Interviewer: The target is a bacterial exonuclease domain-containing protein: MIATIDFETTGFKAGKDEVLQVSIIDEEFNTLLNAYCRPNNKDSWEDAQRIHGITPQKVKACCPFSCYVQAVTEILNKADNVIAYNADFENGFLKAYGIYIDPGKWIDPMVIFARIYGEYDSYHDSYKWQKLSKCADYYGYKFKAHDSLEDAKATLYCYKKMEEGREKEC

The starting design is a 64-residue minibinder: MDPLAERVVDDFIAENFLEAADLSGTDLYDFVADYVREYRRRVGGTPEIYRAAYREILLLWNKL

How does it sit on the target?

Designer: Every structure and change in binding here is computed, not measured. Binder Ile13, Phe17, Leu60, Trp61 and Leu64 gather around target Phe12. The binder's third helix also lies along target Tyr123, His124 and Trp129, ending with Lys63, which forms salt bridges to target Asp6 and Glu90. Its second helix meets target Asp121 and Lys128. This is our first template, the best design so far, on which mutations are made.

Interviewer: Suppose I say p.Arg51Val/p.Leu60Val would impair recognition of the target. True?

Designer: True, predicted recognition is impaired. Both valines keep their packing partners, target Tyr123 and Phe12 respectively, but binder position 51 loses its backbone hydrogen bond to target His124. Binder Leu18 and Trp61 also lose their packing. Valine's poor fit in helices may contribute.

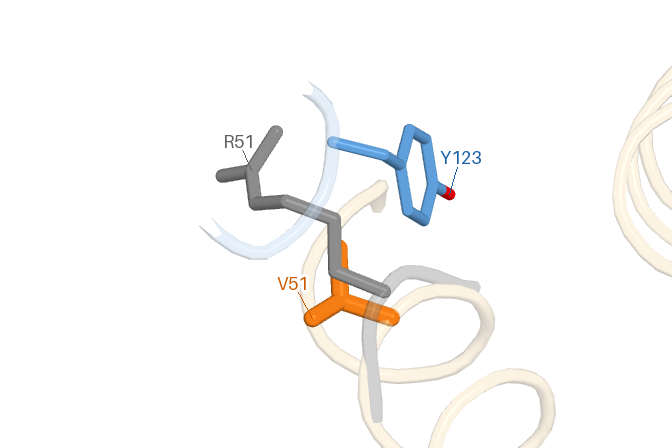
The p.Arg51Val site beside target Tyr123, with the old side chain gray, the new one orange and the target blue. The close-ups each come from a single predicted structure, whose polar contacts are dashed; some don't hold up in repeat predictions, and the text doesn't count them.

Interviewer: How is binding affected by p.Asn62Phe/p.Leu64Gln?

Designer: Very negatively, in the prediction. In the template, Asn62 rests against target Met110 and Trp129 and hydrogen-bonds to the Lys131 backbone, while binder Leu64 touches target Phe12 and Ile51. The variant cannot be placed reliably, so its contacts are unknown.

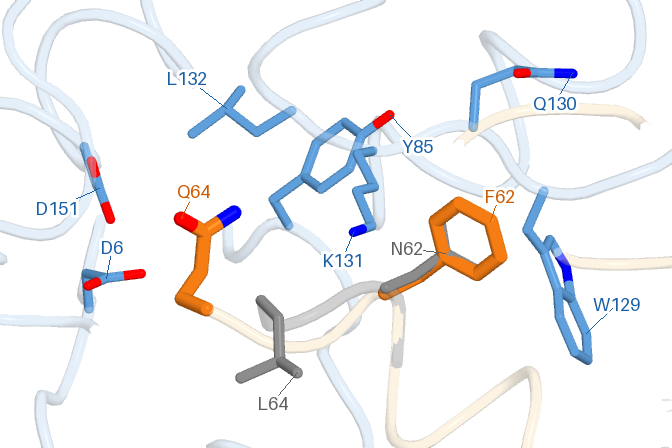
The p.Asn62Phe/p.Leu64Gln variant laid onto the template's pose, near target Asp6, Tyr85, Trp129 and Lys131.

Interviewer: If the binder carried p.Ser24Asp, would binding get stronger?

Designer: No, predicted binding stays about the same. This loop serine only grazes target Lys131, whereas aspartate packs against it and forms a salt bridge with target Lys134. The extra contacts bring no clear gain, and the template keeps serine.

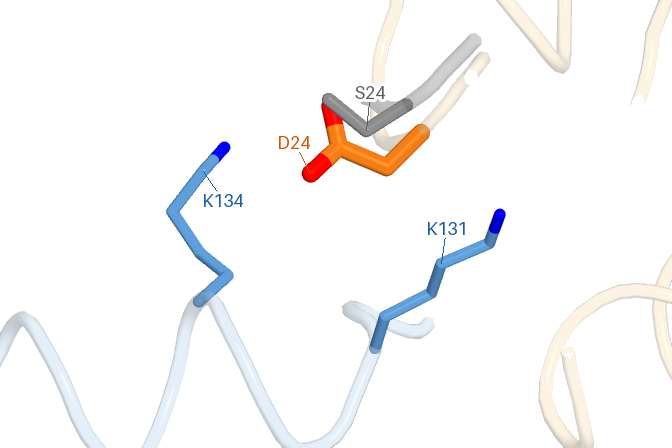
The p.Ser24Asp site with target Lys131 and Lys134.

Interviewer: Does p.Ala21Gln/p.Leu23Gly give the target a stronger partner than the template?

Designer: No, a far weaker one is predicted. Both original residues, where the first helix runs into a loop, hydrogen-bond through their backbones to target Lys131. The variant has no dependable pose. Glycine might loosen this turn, but its effect cannot be separated from glutamine's.

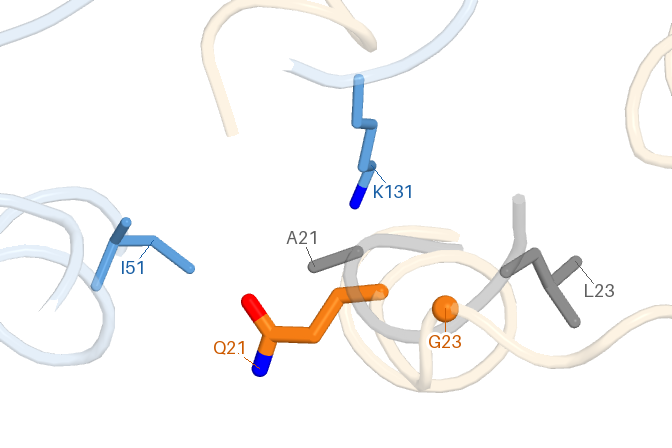
The p.Ala21Gln/p.Leu23Gly sites with target Ile51 and Lys131.

Interviewer: Would p.Ala21Glu/p.Leu64Trp be worth keeping?

Designer: No, predicted binding declines. Binder Glu21 keeps the backbone bond and adds packing on target Ile51. The terminal tryptophan reaches target Gly11, Ala48 and His52 but gives up leucine's backbone bond to target His146. Binder Tyr54 and Asn62 each lose some packing, so the added bulk may shift the third helix.

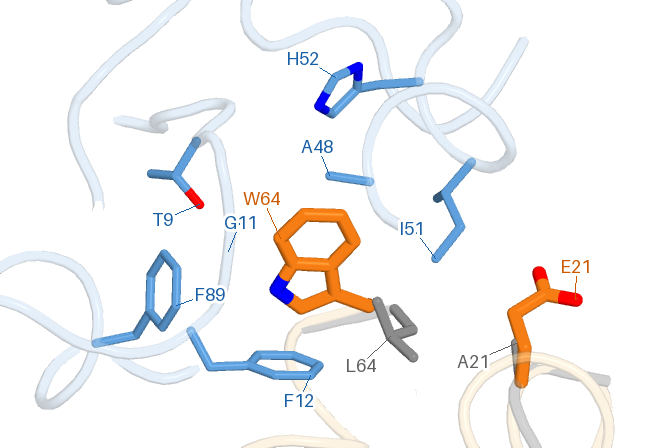
The p.Ala21Glu/p.Leu64Trp sites with target Gly11, Phe12, Ala48, Ile51 and His52.

Interviewer: Does p.Leu18Asn/p.Leu59Arg make this a better binder?

Designer: Yes, it is predicted to, and the pair enters the template. On the third helix, Arg59 keeps leucine's contacts with target Asn86 and Trp129, adds a hydrogen bond to Asn86 and lies against target Asp88, whose negative charge may suit it. Binder Asn18 largely gives up leucine's packing on target Arg50. Either mutation could be responsible.

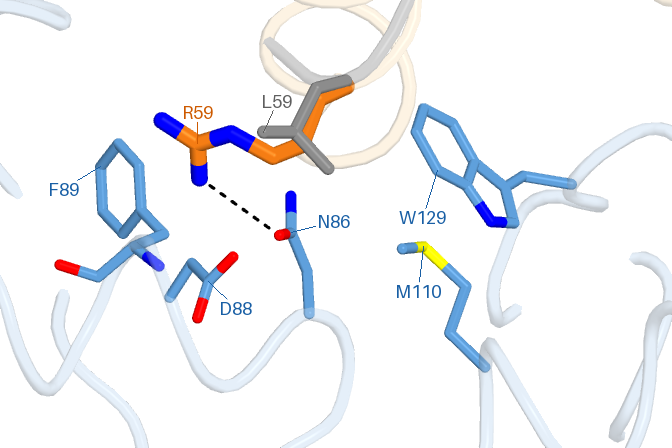
The p.Leu59Arg site with target Asn86, Asp88 and Trp129.

Interviewer: My claim is that p.Asn18His/p.Thr26Trp would impair recognition. True?

Designer: True, modelled recognition suffers. Binder His18 gains a hydrogen bond to target Asp47. On the second helix, tryptophan trades threonine's hydrogen bond to target Lys128 for packing on that lysine and target Asp121. Binder Leu23 and Arg51 also lose their backbone bonds to the target, and these losses may outweigh the gains.

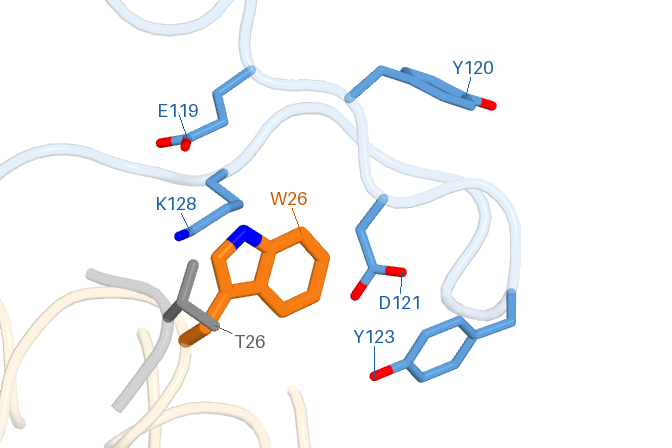
The p.Thr26Trp site with target Glu119, Asp121 and Lys128.

Interviewer: What does p.Ala21Gln/p.Leu58Phe do to binding?

Designer: Predicted binding falls sharply. In this template Ala21 only brushes the target, while Leu58 sits against target Trp129. Larger side chains may not fit, but without a trustworthy pose that is a guess. Both variants containing Gln21 fare badly, though neither isolates it.

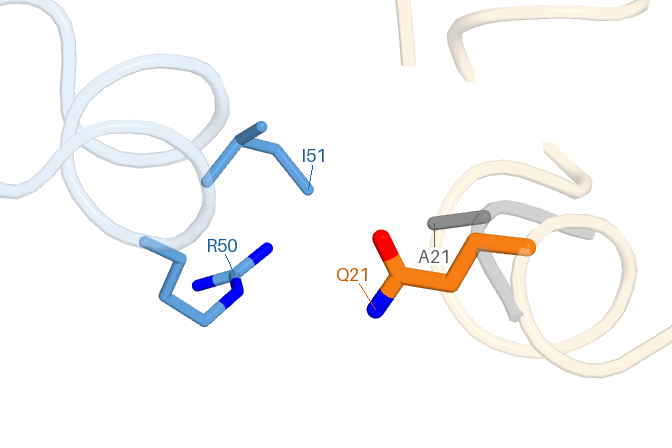
The p.Ala21Gln site with target Arg50 and Ile51.

Interviewer: With p.Trp61Phe, would binding get stronger?

Designer: Yes, much stronger in the prediction, so this becomes the template. Either ring on the third helix packs against target Phe12, and binder Asn62 actually loses its contacts with target Met110 and Lys131. The smaller ring may fit more comfortably, but the contacts do not explain the gain.

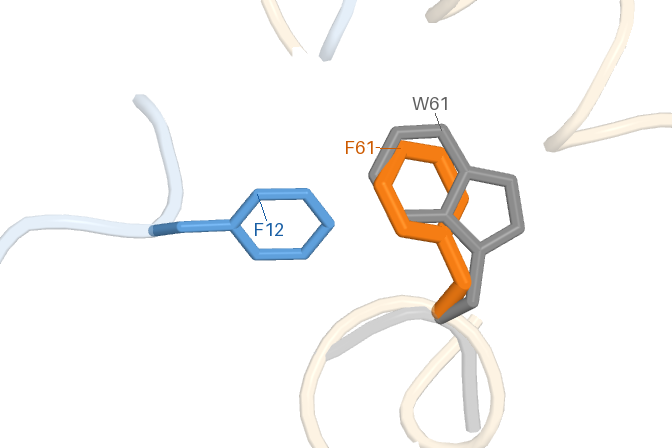
The p.Trp61Phe site with target Phe12.

Interviewer: Would the target find a stronger partner with p.Asp22Glu/p.Tyr29Asn?

Designer: No, a weaker one, as modelled. Binder Asp22 has a salt bridge to target Arg50 in this template, while the longer glutamate finds no lasting contact. Binder Asn29 hydrogen-bonds to target Asp121 but loses tyrosine's bond to the target Trp129 backbone. Side-chain length may matter at both sites.

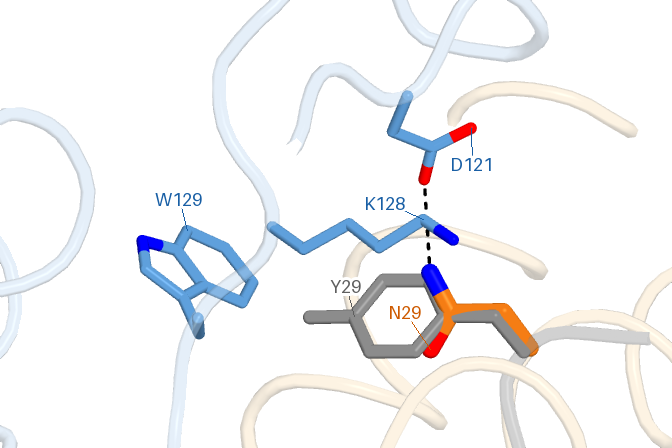
The p.Tyr29Asn site with target Asp121, Lys128 and Trp129.

Interviewer: Is p.Phe17Met/p.Arg55Glu worth adopting?

Designer: No, computed binding declines. On the first helix, methionine still touches target Phe12 and Asp47 but misses Ile51. Binder Glu55 stays against target His124 and Trp129, without arginine's hydrogen bond to the histidine. Either loss could matter.

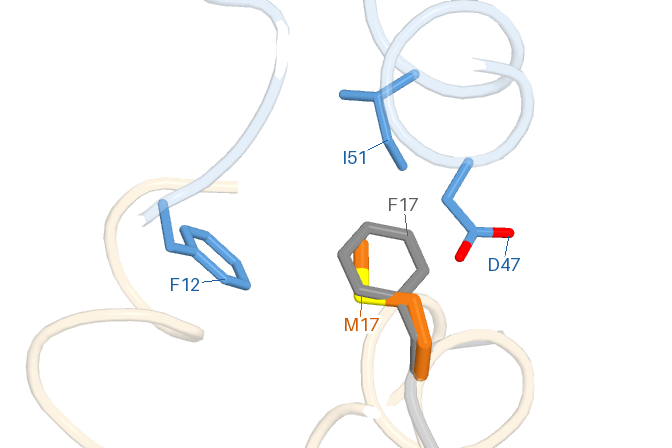
The p.Phe17Met site with target Phe12, Asp47 and Ile51.

Interviewer: Is the binder better with p.Tyr54Phe?

Designer: No, it is predicted to be worse. The ring still lies against target Tyr123 and His124, but the hydrogen bond and packing with target Asp121 disappear. Binder Arg59 also loses a bond to target Asn86. Since only a hydroxyl is removed, that group probably helps position the third helix.

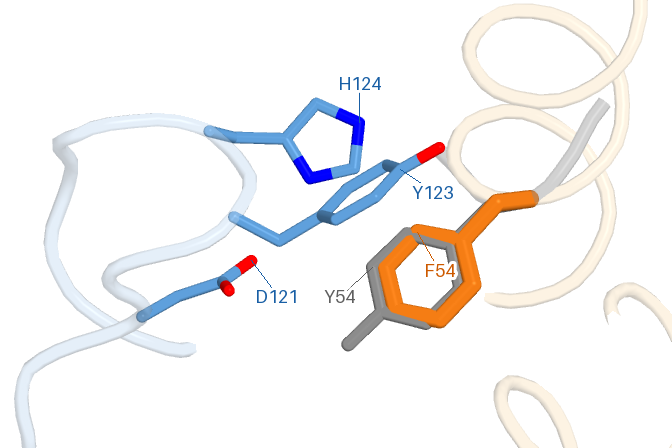
The p.Tyr54Phe site with target Asp121, Tyr123 and His124.

Interviewer: True or false: p.Leu58Arg would impair recognition?

Designer: True, and the predicted loss is large. Arginine stays against target Trp129 and gains a salt bridge to target Asp121. However, binder Tyr54 loses its hold on that aspartate, and binder Arg55 stops packing on target His124. The new charge seems to displace a better arrangement.

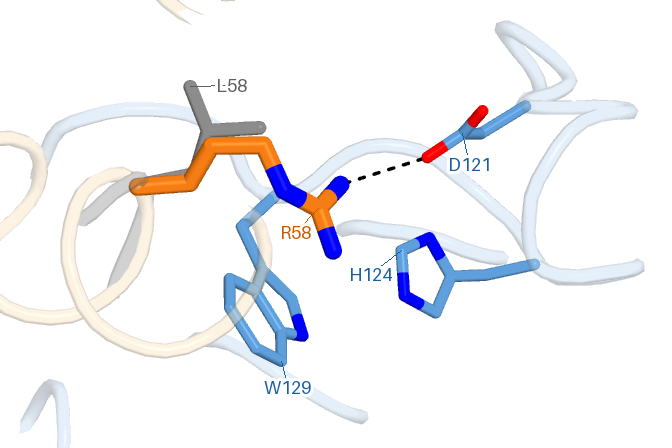
The p.Leu58Arg site with target Asp121, His124 and Trp129.

Interviewer: How does binding respond to p.Tyr29Glu/p.Tyr54Glu?

Designer: Negatively, by the prediction. Binder Glu29 forms a salt bridge with target Lys128, but the tyrosines' hydrogen bonds to target Trp129 and Asp121 go, along with much of their packing. That aspartate may also repel the new negative charges.

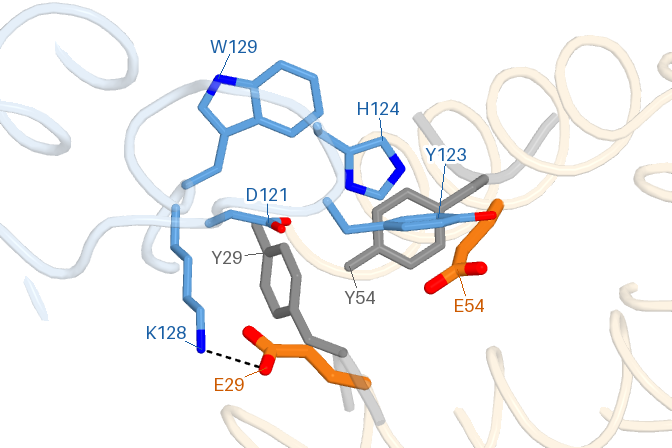
The p.Tyr29Glu/p.Tyr54Glu sites with target Asp121, His124, Lys128 and Trp129.

Interviewer: Would carrying p.Phe17Arg strengthen binding?

Designer: No, it is expected to weaken greatly. Arginine keeps contact with target Phe12 and makes a salt bridge to target Asp47 but, like methionine, misses target Ile51. An ion pair seems a poor substitute for a ring spanning this largely hydrophobic patch.

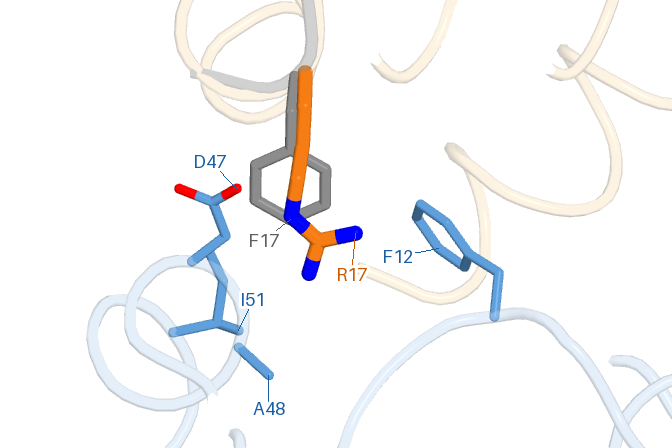
The p.Phe17Arg site with target Phe12, Asp47 and Ile51.

Interviewer: Does p.Leu23Asn/p.Tyr29Arg offer the target a stronger partner?

Designer: No, a much weaker one, as computed. Binder Arg29 pairs with target Glu119, but sits near the like charge of target Lys128 and lacks tyrosine's bond to target Trp129. Binder positions 21 and 23 both lose their backbone bonds to target Lys131. Repulsion and a disturbed loop could both contribute.

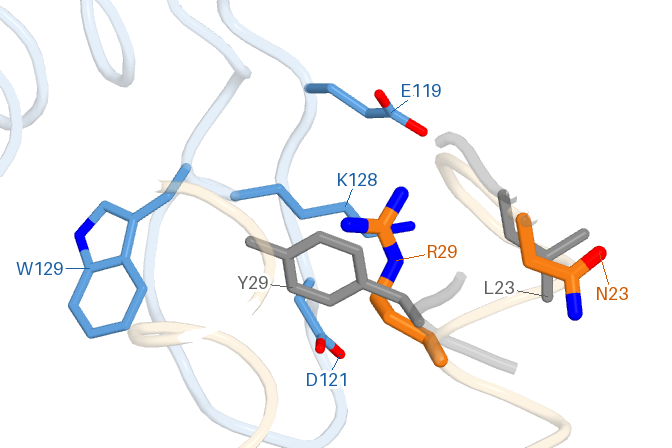
The p.Leu23Asn/p.Tyr29Arg sites with target Glu119, Lys128 and Trp129.

Interviewer: If p.Phe17Asn/p.Asn62Tyr were adopted, would it be worth keeping?

Designer: No, predicted binding declines steeply. Binder Asn17 hydrogen-bonds to target Asp47 but leaves target Phe12 and Ile51. Binder Tyr62 extends its packing from target Trp129 to Gln130 and Lys131. Losing the ring at 17 is a plausible cause, though the tyrosine may share the blame.

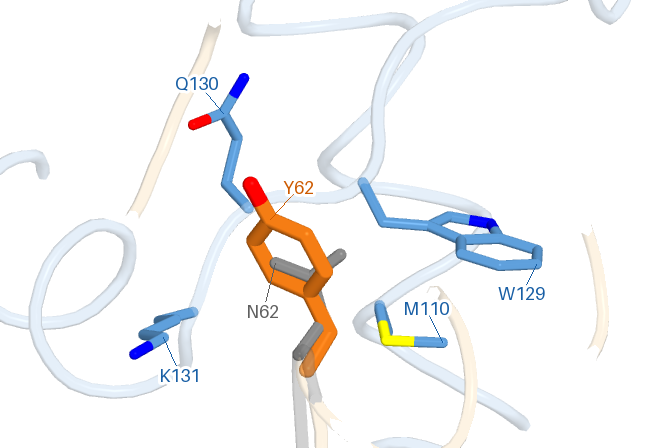
The p.Asn62Tyr site with target Trp129, Gln130 and Lys131.

Interviewer: Which design comes out best?

Designer: The one carrying p.Leu18Asn/p.Leu59Arg/p.Trp61Phe. Its interface is confidently modelled, and it is predicted to bind far better than the start. Its sequence is: MDPLAERVVDDFIAENFNEAADLSGTDLYDFVADYVREYRRRVGGTPEIYRAAYREILRLFNKL

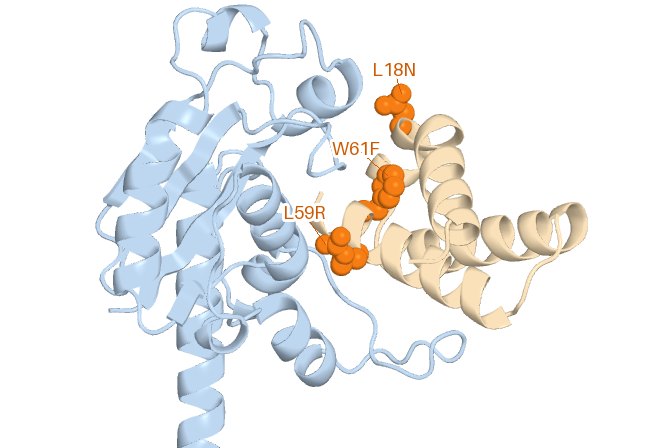
The final complex, with the target pale blue, the binder pale orange and side chains that differ from the start as orange spheres.

Interviewer: So what does this target want from a binder?

Designer: The predictions favor a hydrophobic cluster around target Phe12, with phenylalanine at binder positions 17 and 61 alongside Ile13, Leu60 and Leu64. Around target Asp121 and Trp129, they favor leucine at binder position 58 and tyrosines, which both pack and hydrogen-bond, at 54 and probably 29. Binder Arg59, beside target Asn86 and Asp88, is favored together with binder Asn18. The best design also keeps the salt bridges of its Lys63, which no variant tests, and the backbone bonds from its Ala21 and Leu23 to target Lys131.

The predictions argue against arginine at binder positions 17 or 58 and against removing the hydroxyl at 54. From paired mutations only, they also discourage bulkier residues at 21, 26 and 62 and replacing Leu23 or Leu64. A new salt bridge alone promises little, especially when it costs existing packing or hydrogen bonds.